# Reshaping a nanobody against a plant yippee-like protein

The starting design is a 116-residue nanobody that rests all three binding loops, CDR1, CDR2 and CDR3, on Protein yippee-like from a flowering plant (Magnoliopsida). Every structure and binding effect described here is predicted by computation, not measured.

Target: MGRLFMTQLSGRIYICFACHCHLAYMHDIESKNFQSRNGKAYLFNRVVNVSTGISEEKMMTTGPHIVADIYCNFCFQVVGWKYEVAFSKTQKYKEGKFILERAKVIPRLIQGDGPVALPVVDPSANSSDAEEA

Starting design: QVQLQESGGGLVQPGGSLRLSCAASGDTSSIANLGWYRQSPGKQRELVATINVEGSTRHVYSVKGRFTISRENAKNAWYLQMNSLKPEDTGVYYCHAITYSFRNSWGQGTQVTVSS

The two are predicted to dock like this:
């Protein structure tokens, strides 16, 4: 019966492709050089509003890992995975970090310093100087 | 960069239908989400519908069941099918795209007028 408690983010964030709950800050991207079966994926040092699924050992191109899918807490869609164990020493940097699949997220600018009466659309956004990646 | 061009607007009677089209060019593989927005005179631009690369759509309540956003990936084209049009649907309709790097692109807009 009760409503889930959701962390709210502001600024440049990624939201769930299906239900739009907040998932991660853009500035928490560690690497954009990851891939899933569904296309490009981004490695994040933290994500919010997700739950981990069953841990599974998987052989990846960089060696064996233990990973768990991560699910959006609101709509239960799989949005990526969490690295729990990386058995290769060179891959240990991944442990505790999260993959969000690019196709499972939408970038959203949340202006958090004023009233929420205005649309989230930035009127100046057609400028080529508006954003750094 | 992504460039967007709308077409398909016009004058229609209440209860009628229109289909808006949005053609995208440039760096289209970077598009994370596409939307249709509309603006009535003297009002702020408001969301109508969005679609993402997974095909998941959202429609604002006032158009749900009457408007359908869709995507044709092979042509880099997006559509807004508008049925059962009402006078309050009158406005300039804009196609919008946002990239995964938070870059926004807008079309020039197409006028939709619903009146007797």
């Amino acid at each position: 019966m009760g409503r889930l408690f959701m962390t709210q983010l502001s600024g440049r964030i990624y939201i769930c492709f299906a239900c739009h709950c907040h998932l991660a800050y853009m500035h928490d991207i560690e690497s954009k050089n990851f891939q899933s079966r569904n296309g490009k994926a981004y490695l994040f040092n933290r994500v919010v509003n997700v739950s981990t699924g069953i841990s599974e050992e998987k052989m990846m191109t960089t060696g064996p890992h233990i990973v768990a899918d991560i699910y959006c807490n609101f709509c239960f869609q799989v949005v990526g995975w969490k690295y729990e164990v990386a058995f290769s020493k060179t891959q240990k940097y991944k442990e505790g970090k999260f993959i969000l699949e690019r196709a499972k997220v939408i970038p959203r600018l949340i202006q958090g310093d004023g009233p929420v009466a205005l649309p989230v659309v930035d009127p100046s956004a057609n400028s080529s100087d508006a954003e750094e990646a | 960069q992504v460039q967007l061009q709308e077409s398909g607007g016009g004058l229609v009677q209440p209860g009628g239908s229109l289909r808006l089209s949005c053609a995208a060019s440039g760096d289209t593989s970077s598009i994370a989400n596409l939307g249709w927005y509309r603006q009535s005179p003297g009002k702020q631009r408001e969301l109508v519908a969005t679609i993402n690369v997974e095909g998941s759509t959202r429609h604002v309540y006032s158009v749900k069941g009457r408007f359908t956003i869709s995507r044709e990936n092979a042509k880099n084209a997006w559509y807004l099918q508008m049925n059962s049009l009402k006078p309050e649907d009158t406005g300039v309709y804009y196609c919008h795209a946002i990239t995964y790097s938070f870059r926004n692109s807008w079309g020039q807009g197409t006028q939709v007028t619903v009146s007797s």

Numbering runs sequentially along each chain, without an antibody scheme. Target residues are marked "target"; all others belong to the binder.

In CDR1, S29 makes a backbone hydrogen bond to target R102, and A32 lies against target P107. In CDR2, E54 forms a salt bridge with target K104, while R58 hydrogen-bonds to target H20 and the backbone of target C19. In CDR3, Y100 bonds to target Y14 and R102, and F102 nestles among target R12, I13, Y14, M26, P107 and R108.

Each mutant is built from and compared with the working design, the best so far.

## S29Q/T99Y/Y100K/N104W

Q: Is S29Q/T99Y/Y100K/N104W a predicted improvement over the starting design?

A: No, it is a large step backward, with no reliable placement on the target. Originally, S29 and Y100 both bond to target R102, while T99 and N104 only graze the surface. Lysine beside that arginine may be repelled, but no single change can be blamed.

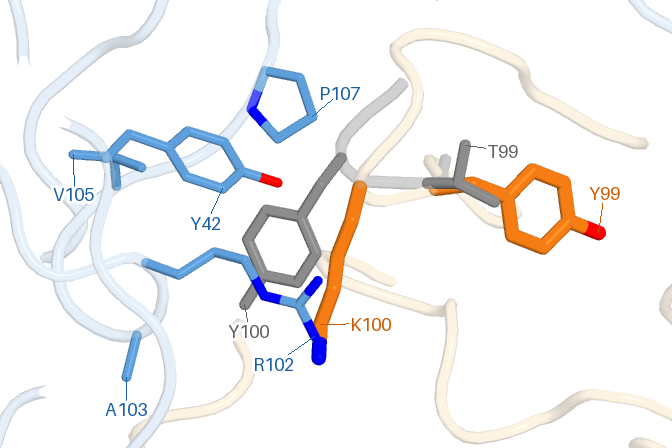
Y100K/T99Y overlaid on the earlier pose near target Y42, R102 and P107, with old side chains gray, new ones orange and target residues blue. The close-ups each come from a single predicted structure, whose polar contacts are dashed; the discussion ignores those that don't recur across predictions.

## S56A/T99F

Q: True or false: S56A/T99F would boost predicted affinity.

A: False; predicted affinity falls sharply, and the binding position becomes uncertain. S56 only brushes target F17, and T99 target P107, so these light contacts do not explain the loss.

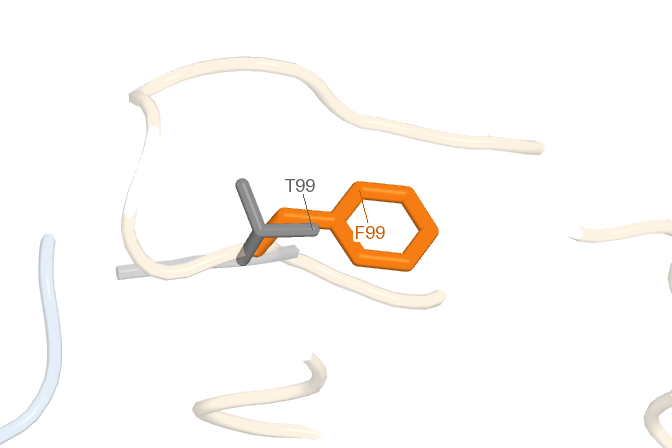
T99F overlaid on the earlier pose, with no target residue near enough to draw.

## A32L/R58H/Y100L/S105G

Q: After A32L/R58H/Y100L/S105G, does the binder attach better?

A: No, it is predicted to attach far less well, with no dependable pose. The changes disturb residues facing target P107, H20 and R102 at once, so their effects cannot be separated.

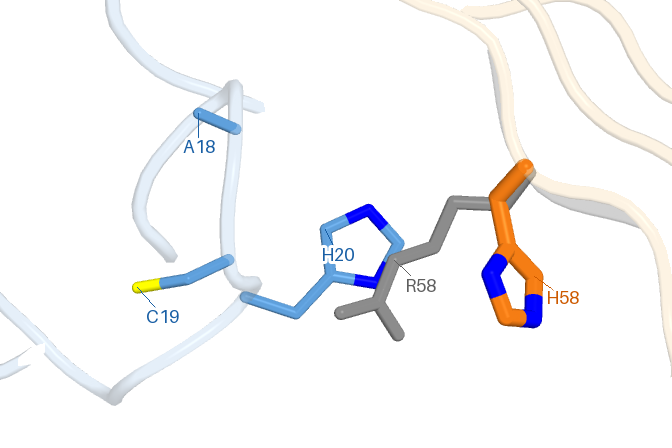
R58H overlaid on the earlier pose beside target A18, C19 and H20.

## R58L

Q: Suppose R58L were introduced. What would happen to binding?

A: It is predicted to weaken, and the pose becomes uncertain. Leucine's side chain cannot replace arginine's hydrogen bonds to target C19 and H20, which suggests that this spot prefers a polar partner.

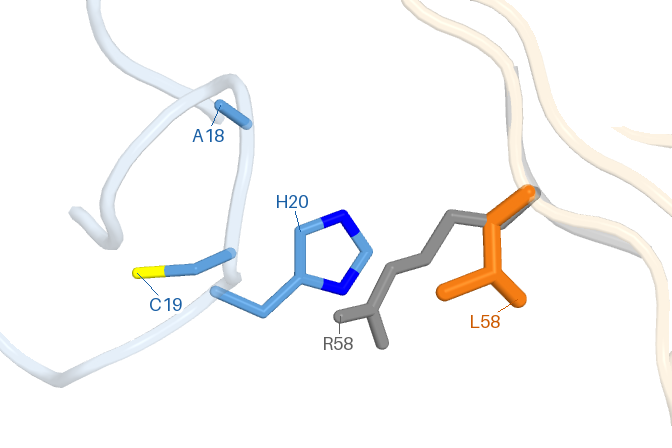
R58L overlaid on the earlier pose beside target A18, C19 and H20.

## S29D/V53T/E54I/S56Y

Q: Is S29D/V53T/E54I/S56Y an improvement over the working design?

A: Yes, predicted binding improves, and this becomes the working design. Where serine only skims target F17, Y56 lies against target F17 and A18. I54 trades the salt bridge with target K104 for packing against it. D29 keeps the backbone bond to target R102, T53 eases away from target A103, and N52 moves its hydrogen bond from the backbone of target F17 to that of target A103.

Better cover of a nonpolar patch may explain the gain, though no change is isolated.

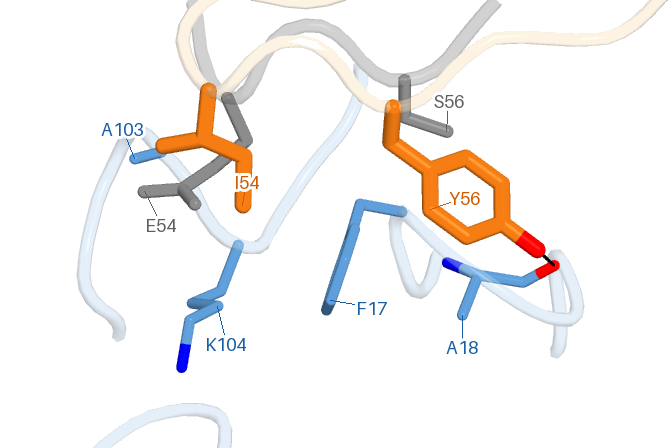
E54I/S56Y beside target F17, A18, A103 and K104.

## A32V

Q: True or false: A32V would raise predicted affinity.

A: False; predicted affinity drops steeply, and no clear pose emerges. Alanine's methyl group sits against target P107, so there is probably too little room for branched valine.

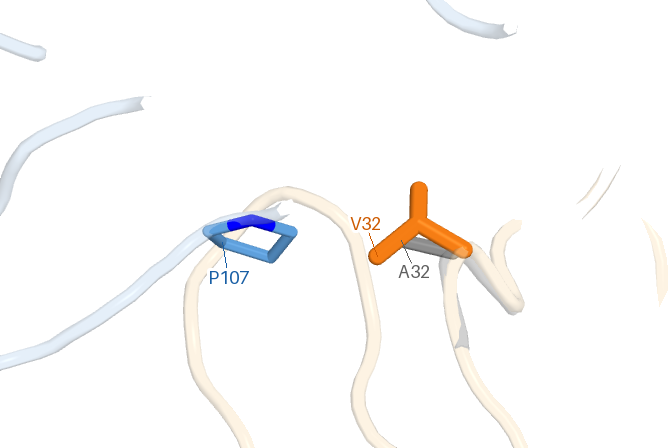
A32V overlaid on the earlier pose beside target P107.

## R58Y/F102Q

Q: Could you say whether R58Y/F102Q helps the binder attach?

A: It is expected to attach far less well, and cannot be placed reliably. In the working design, R58 bonds to the backbone of target A18, and F102 fills the patch around target M26 and P107. Polar glutamine may suit that patch poorly, though R58Y could also contribute.

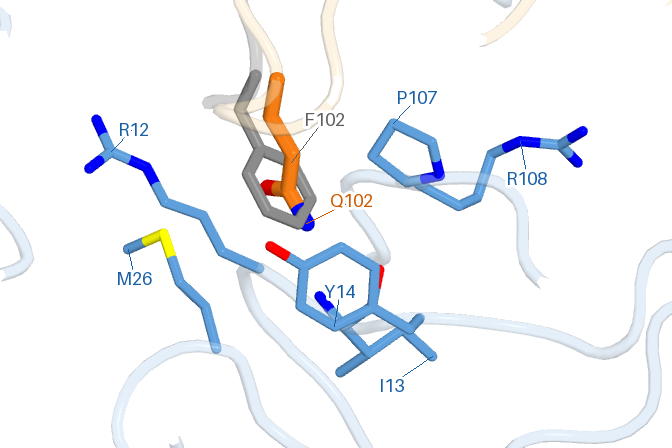
F102Q overlaid on the earlier pose among target R12, Y14, M26 and P107.

## Y56F/R58S

Q: Suppose the binder carried Y56F/R58S. How would binding respond?

A: It is predicted to weaken. F56 still covers target F17 and A18, but short S58 loses arginine's hold on target A18 and H20. The binder shifts, losing backbone bonds from D29 to target R102 and from Y100 to target Y14. R58S looks the likelier cause, without being isolated.

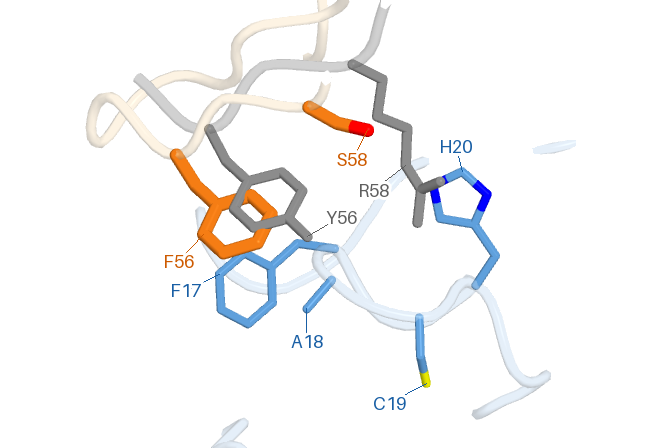
Y56F/R58S beside target F17, A18, C19 and H20.

## R58L/Y100D/F102L/N104Y

Q: Does R58L/Y100D/F102L/N104Y improve on the working design?

A: No, predicted binding is far worse, with no trustworthy pose. The replaced residues contact target H20, R102, M26 and P119, respectively. R58L is unfavorable alone in the starting design, but its share here is unknown.

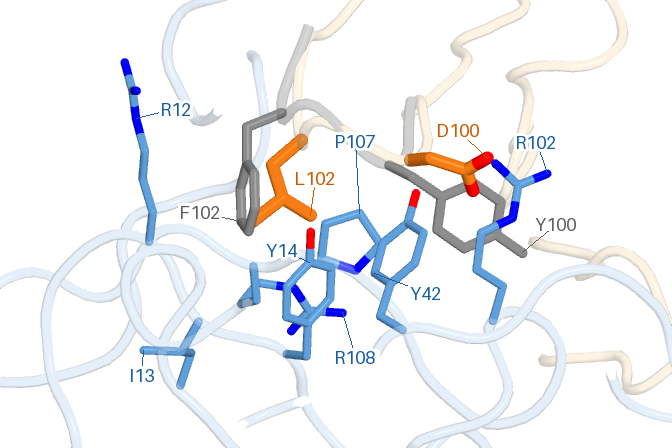
F102L/Y100D overlaid on the earlier pose near target R12, Y14, R102 and P107.

## R58E

Q: True or false: R58E would boost predicted affinity.

A: True, predicted affinity goes up, and R58E joins the working design. Arginine here leans on target H20 while bonding to the backbone of target A18; glutamate hydrogen-bonds to the histidine itself. A carboxylate is a good acceptor for a histidine NH, which may explain why it succeeds where leucine does not.

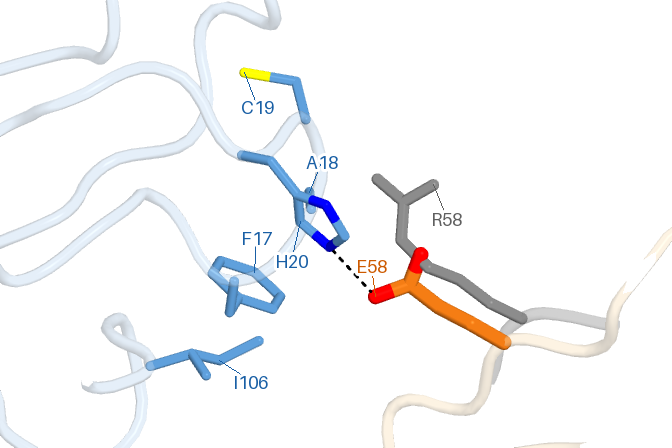
R58E beside target F17, A18, C19, H20 and I106.

## I54A/Y56F/F102Y/S105M

Q: After I54A/Y56F/F102Y/S105M, does the binder attach better?

A: No, modelled attachment is much poorer, and the pose is doubtful. Alanine offers target K104 less surface than I54, and Y102 brings a hydroxyl into the close-packed patch around target M26. Either could matter, as could the accompanying changes.

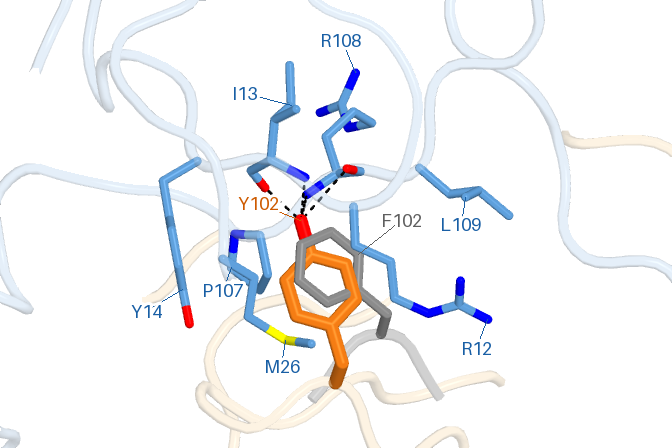
F102Y among target R12, Y14, M26, P107 and L109.

## S101D/F102L

Q: Suppose S101D/F102L were introduced. What would happen to binding?

A: It is predicted to improve, and both changes are carried forward. S101 hardly meets the target, whereas D101 makes a backbone hydrogen bond to target R12. As the binder shifts, L102 gives up target I13 and Y14, keeps target R12, M26, P107 and R108, and reaches target L109. N33 leaves target I106.

Leucine preserves nonpolar packing, and aspartate may suit the nearby arginines, but the credit belongs to the pair.

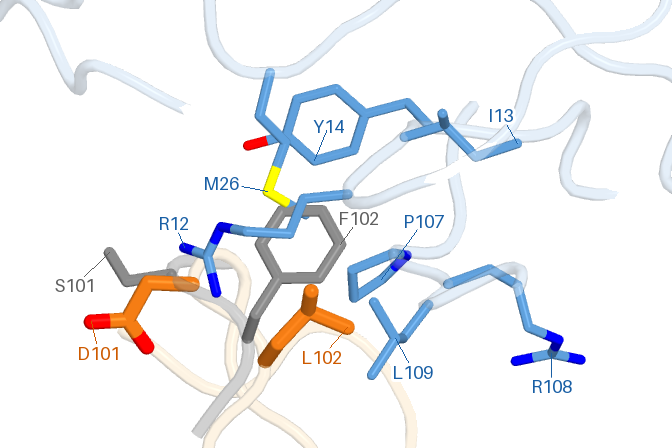
S101D/F102L near target R12, M26, P107, R108 and L109.

## T53S/I54L

Q: Is T53S/I54L an improvement over the working design?

A: No, predicted binding is on par, so neither change is kept. S53 grazes target A103 as threonine does, and L54 matches isoleucine's packing against target N38, A103 and K104. Similar chemistry appears to do the same job.

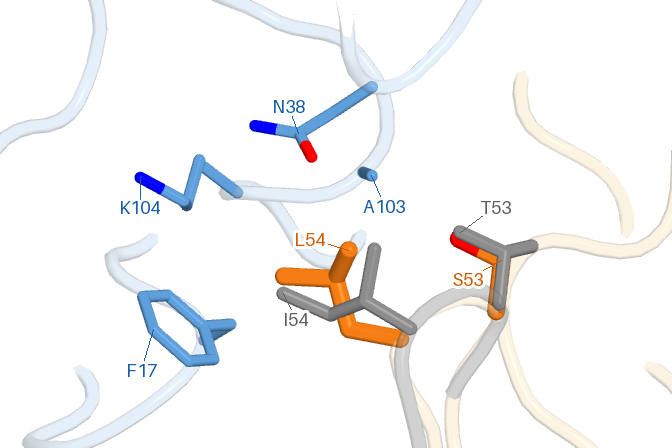
T53S/I54L beside target F17, N38, A103 and K104.

## T99L

Q: True or false: T99L would raise predicted affinity.

A: False; predicted affinity stays about level, and T99 remains. Either side chain only brushes target P107, so the extra nonpolar surface seems to go unused. I54 loses its contact with target A103 at little apparent cost.

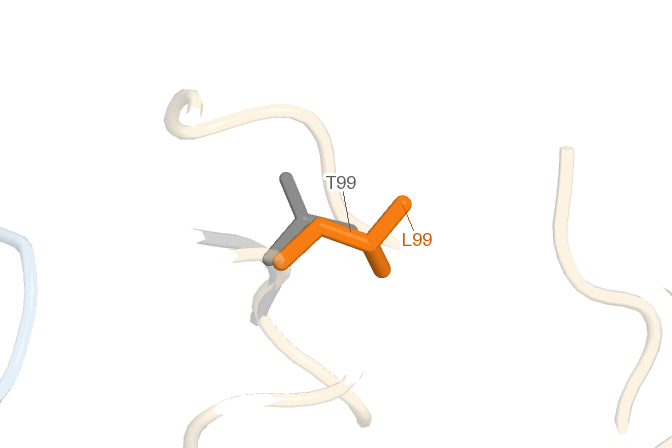
T99L with the old binder overlaid on the new pose and no target residue near enough to draw.

## A32L/I98V/Y100S/L102T

Q: Could you say whether A32L/I98V/Y100S/L102T helps the binder attach?

A: It is predicted to attach far less well, with no settled placement. A32, I98 and L102 all touch target P107, and Y100 rests on target R102. Crowding at position 32 would fit the A32V result, though the other changes may also hurt.

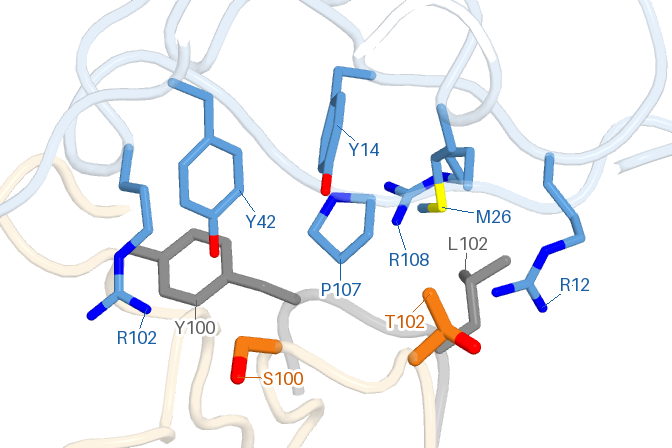
L102T/Y100S overlaid on the earlier pose near target Y14, M26, R102 and P107.

## Y100Q

Q: Suppose the binder carried Y100Q. How would binding respond?

A: It is predicted to weaken greatly, leaving no credible pose. Y100 lies against target R102, bonds to that residue's backbone and makes a backbone bond to target Y14. A flexible, polar amide may be a poor substitute for the ring's packing surface.

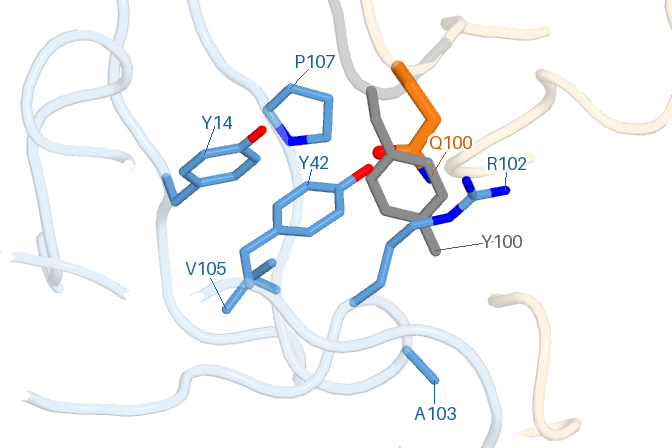
Y100Q near target Y14, Y42, R102 and P107.

## Y100A

Q: Does Y100A improve on the working design?

A: No, predicted binding is on par, and Y100 stays. A100 keeps the backbone bond to target Y14 and touches target Y42 and R102. I31 gains a backbone bond to target R102, while D29 loses the salt bridges it has in the working design with target K40 and R102. The ring seems dispensable, so glutamine's problem may be the polar group it adds.

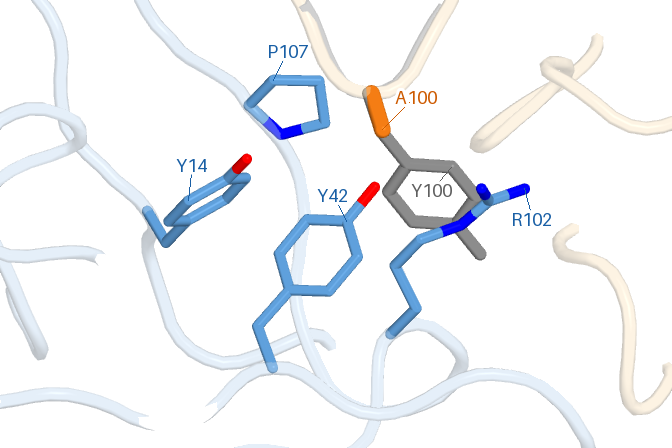
Y100A near target Y14, Y42, R102 and P107, with the old binder overlaid on the new pose.

## Y100F

Q: True or false: Y100F would boost predicted affinity.

A: False; predicted affinity is about the same, and the working design stands. F100 retains the backbone bond to target Y14 and the packing against target R102. The hydrogen bond from tyrosine's hydroxyl apparently adds little.

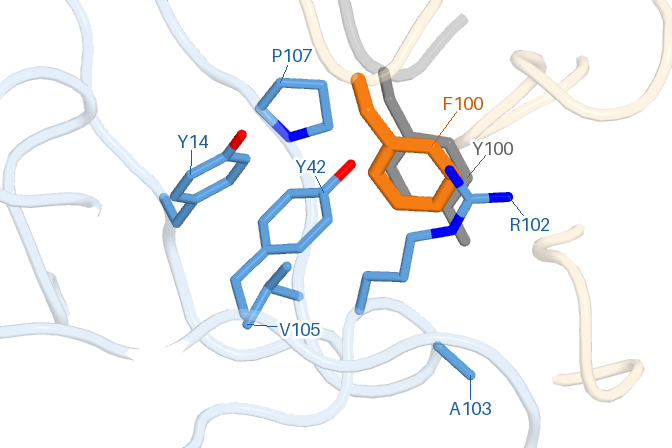
Y100F near target Y14, Y42, R102 and P107.

## The resulting design

The best design overall carries S29D/V53T/E54I/S56Y/R58E/S101D/F102L. It is predicted to bind far better than the starting design, and its interface is modelled with confidence.

Final design: QVQLQESGGGLVQPGGSLRLSCAASGDTDSIANLGWYRQSPGKQRELVATINTIGYTEHVYSVKGRFTISRENAKNAWYLQMNSLKPEDTGVYYCHAITYDLRNSWGQGTQVTVSS

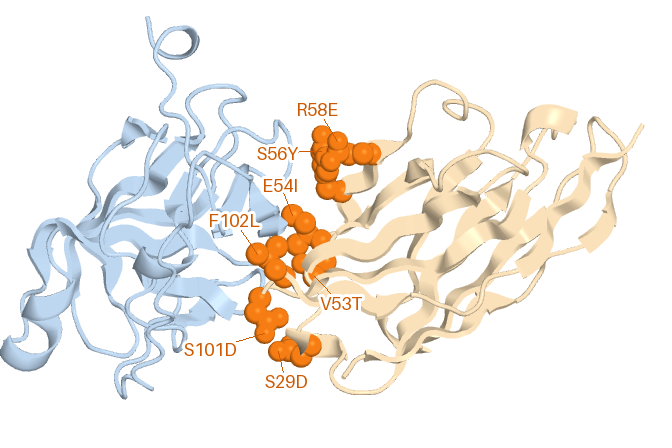
The whole final complex, with the target pale blue, the binder pale orange and side chains that differ from the start as orange spheres.

## What this target wants from a binder

In CDR2, the predictions favor a branched nonpolar residue at 54, isoleucine or leucine, against target K104, together with tyrosine at 56 over target F17 and A18. These are supported only in combination. Glutamate at 58, hydrogen-bonded to target H20, helps on its own.

Around target P107, they favor small A32, with I98 and a hydrophobic residue at 102 alongside; the best pairing found is L102 with D101, which bonds to target R12. Acidic D29 complements target K40 and R102, although its salt bridges appear dispensable. Position 100 keeps its backbone bond to target Y14 with tyrosine, phenylalanine or alanine.

The predictions argue most directly against extra bulk at 32, leucine at 58 and glutamine at 100. Aromatic residues at 99, and polar replacements at 102, occur only in combinations that fare far worse, so the case for avoiding them is less certain.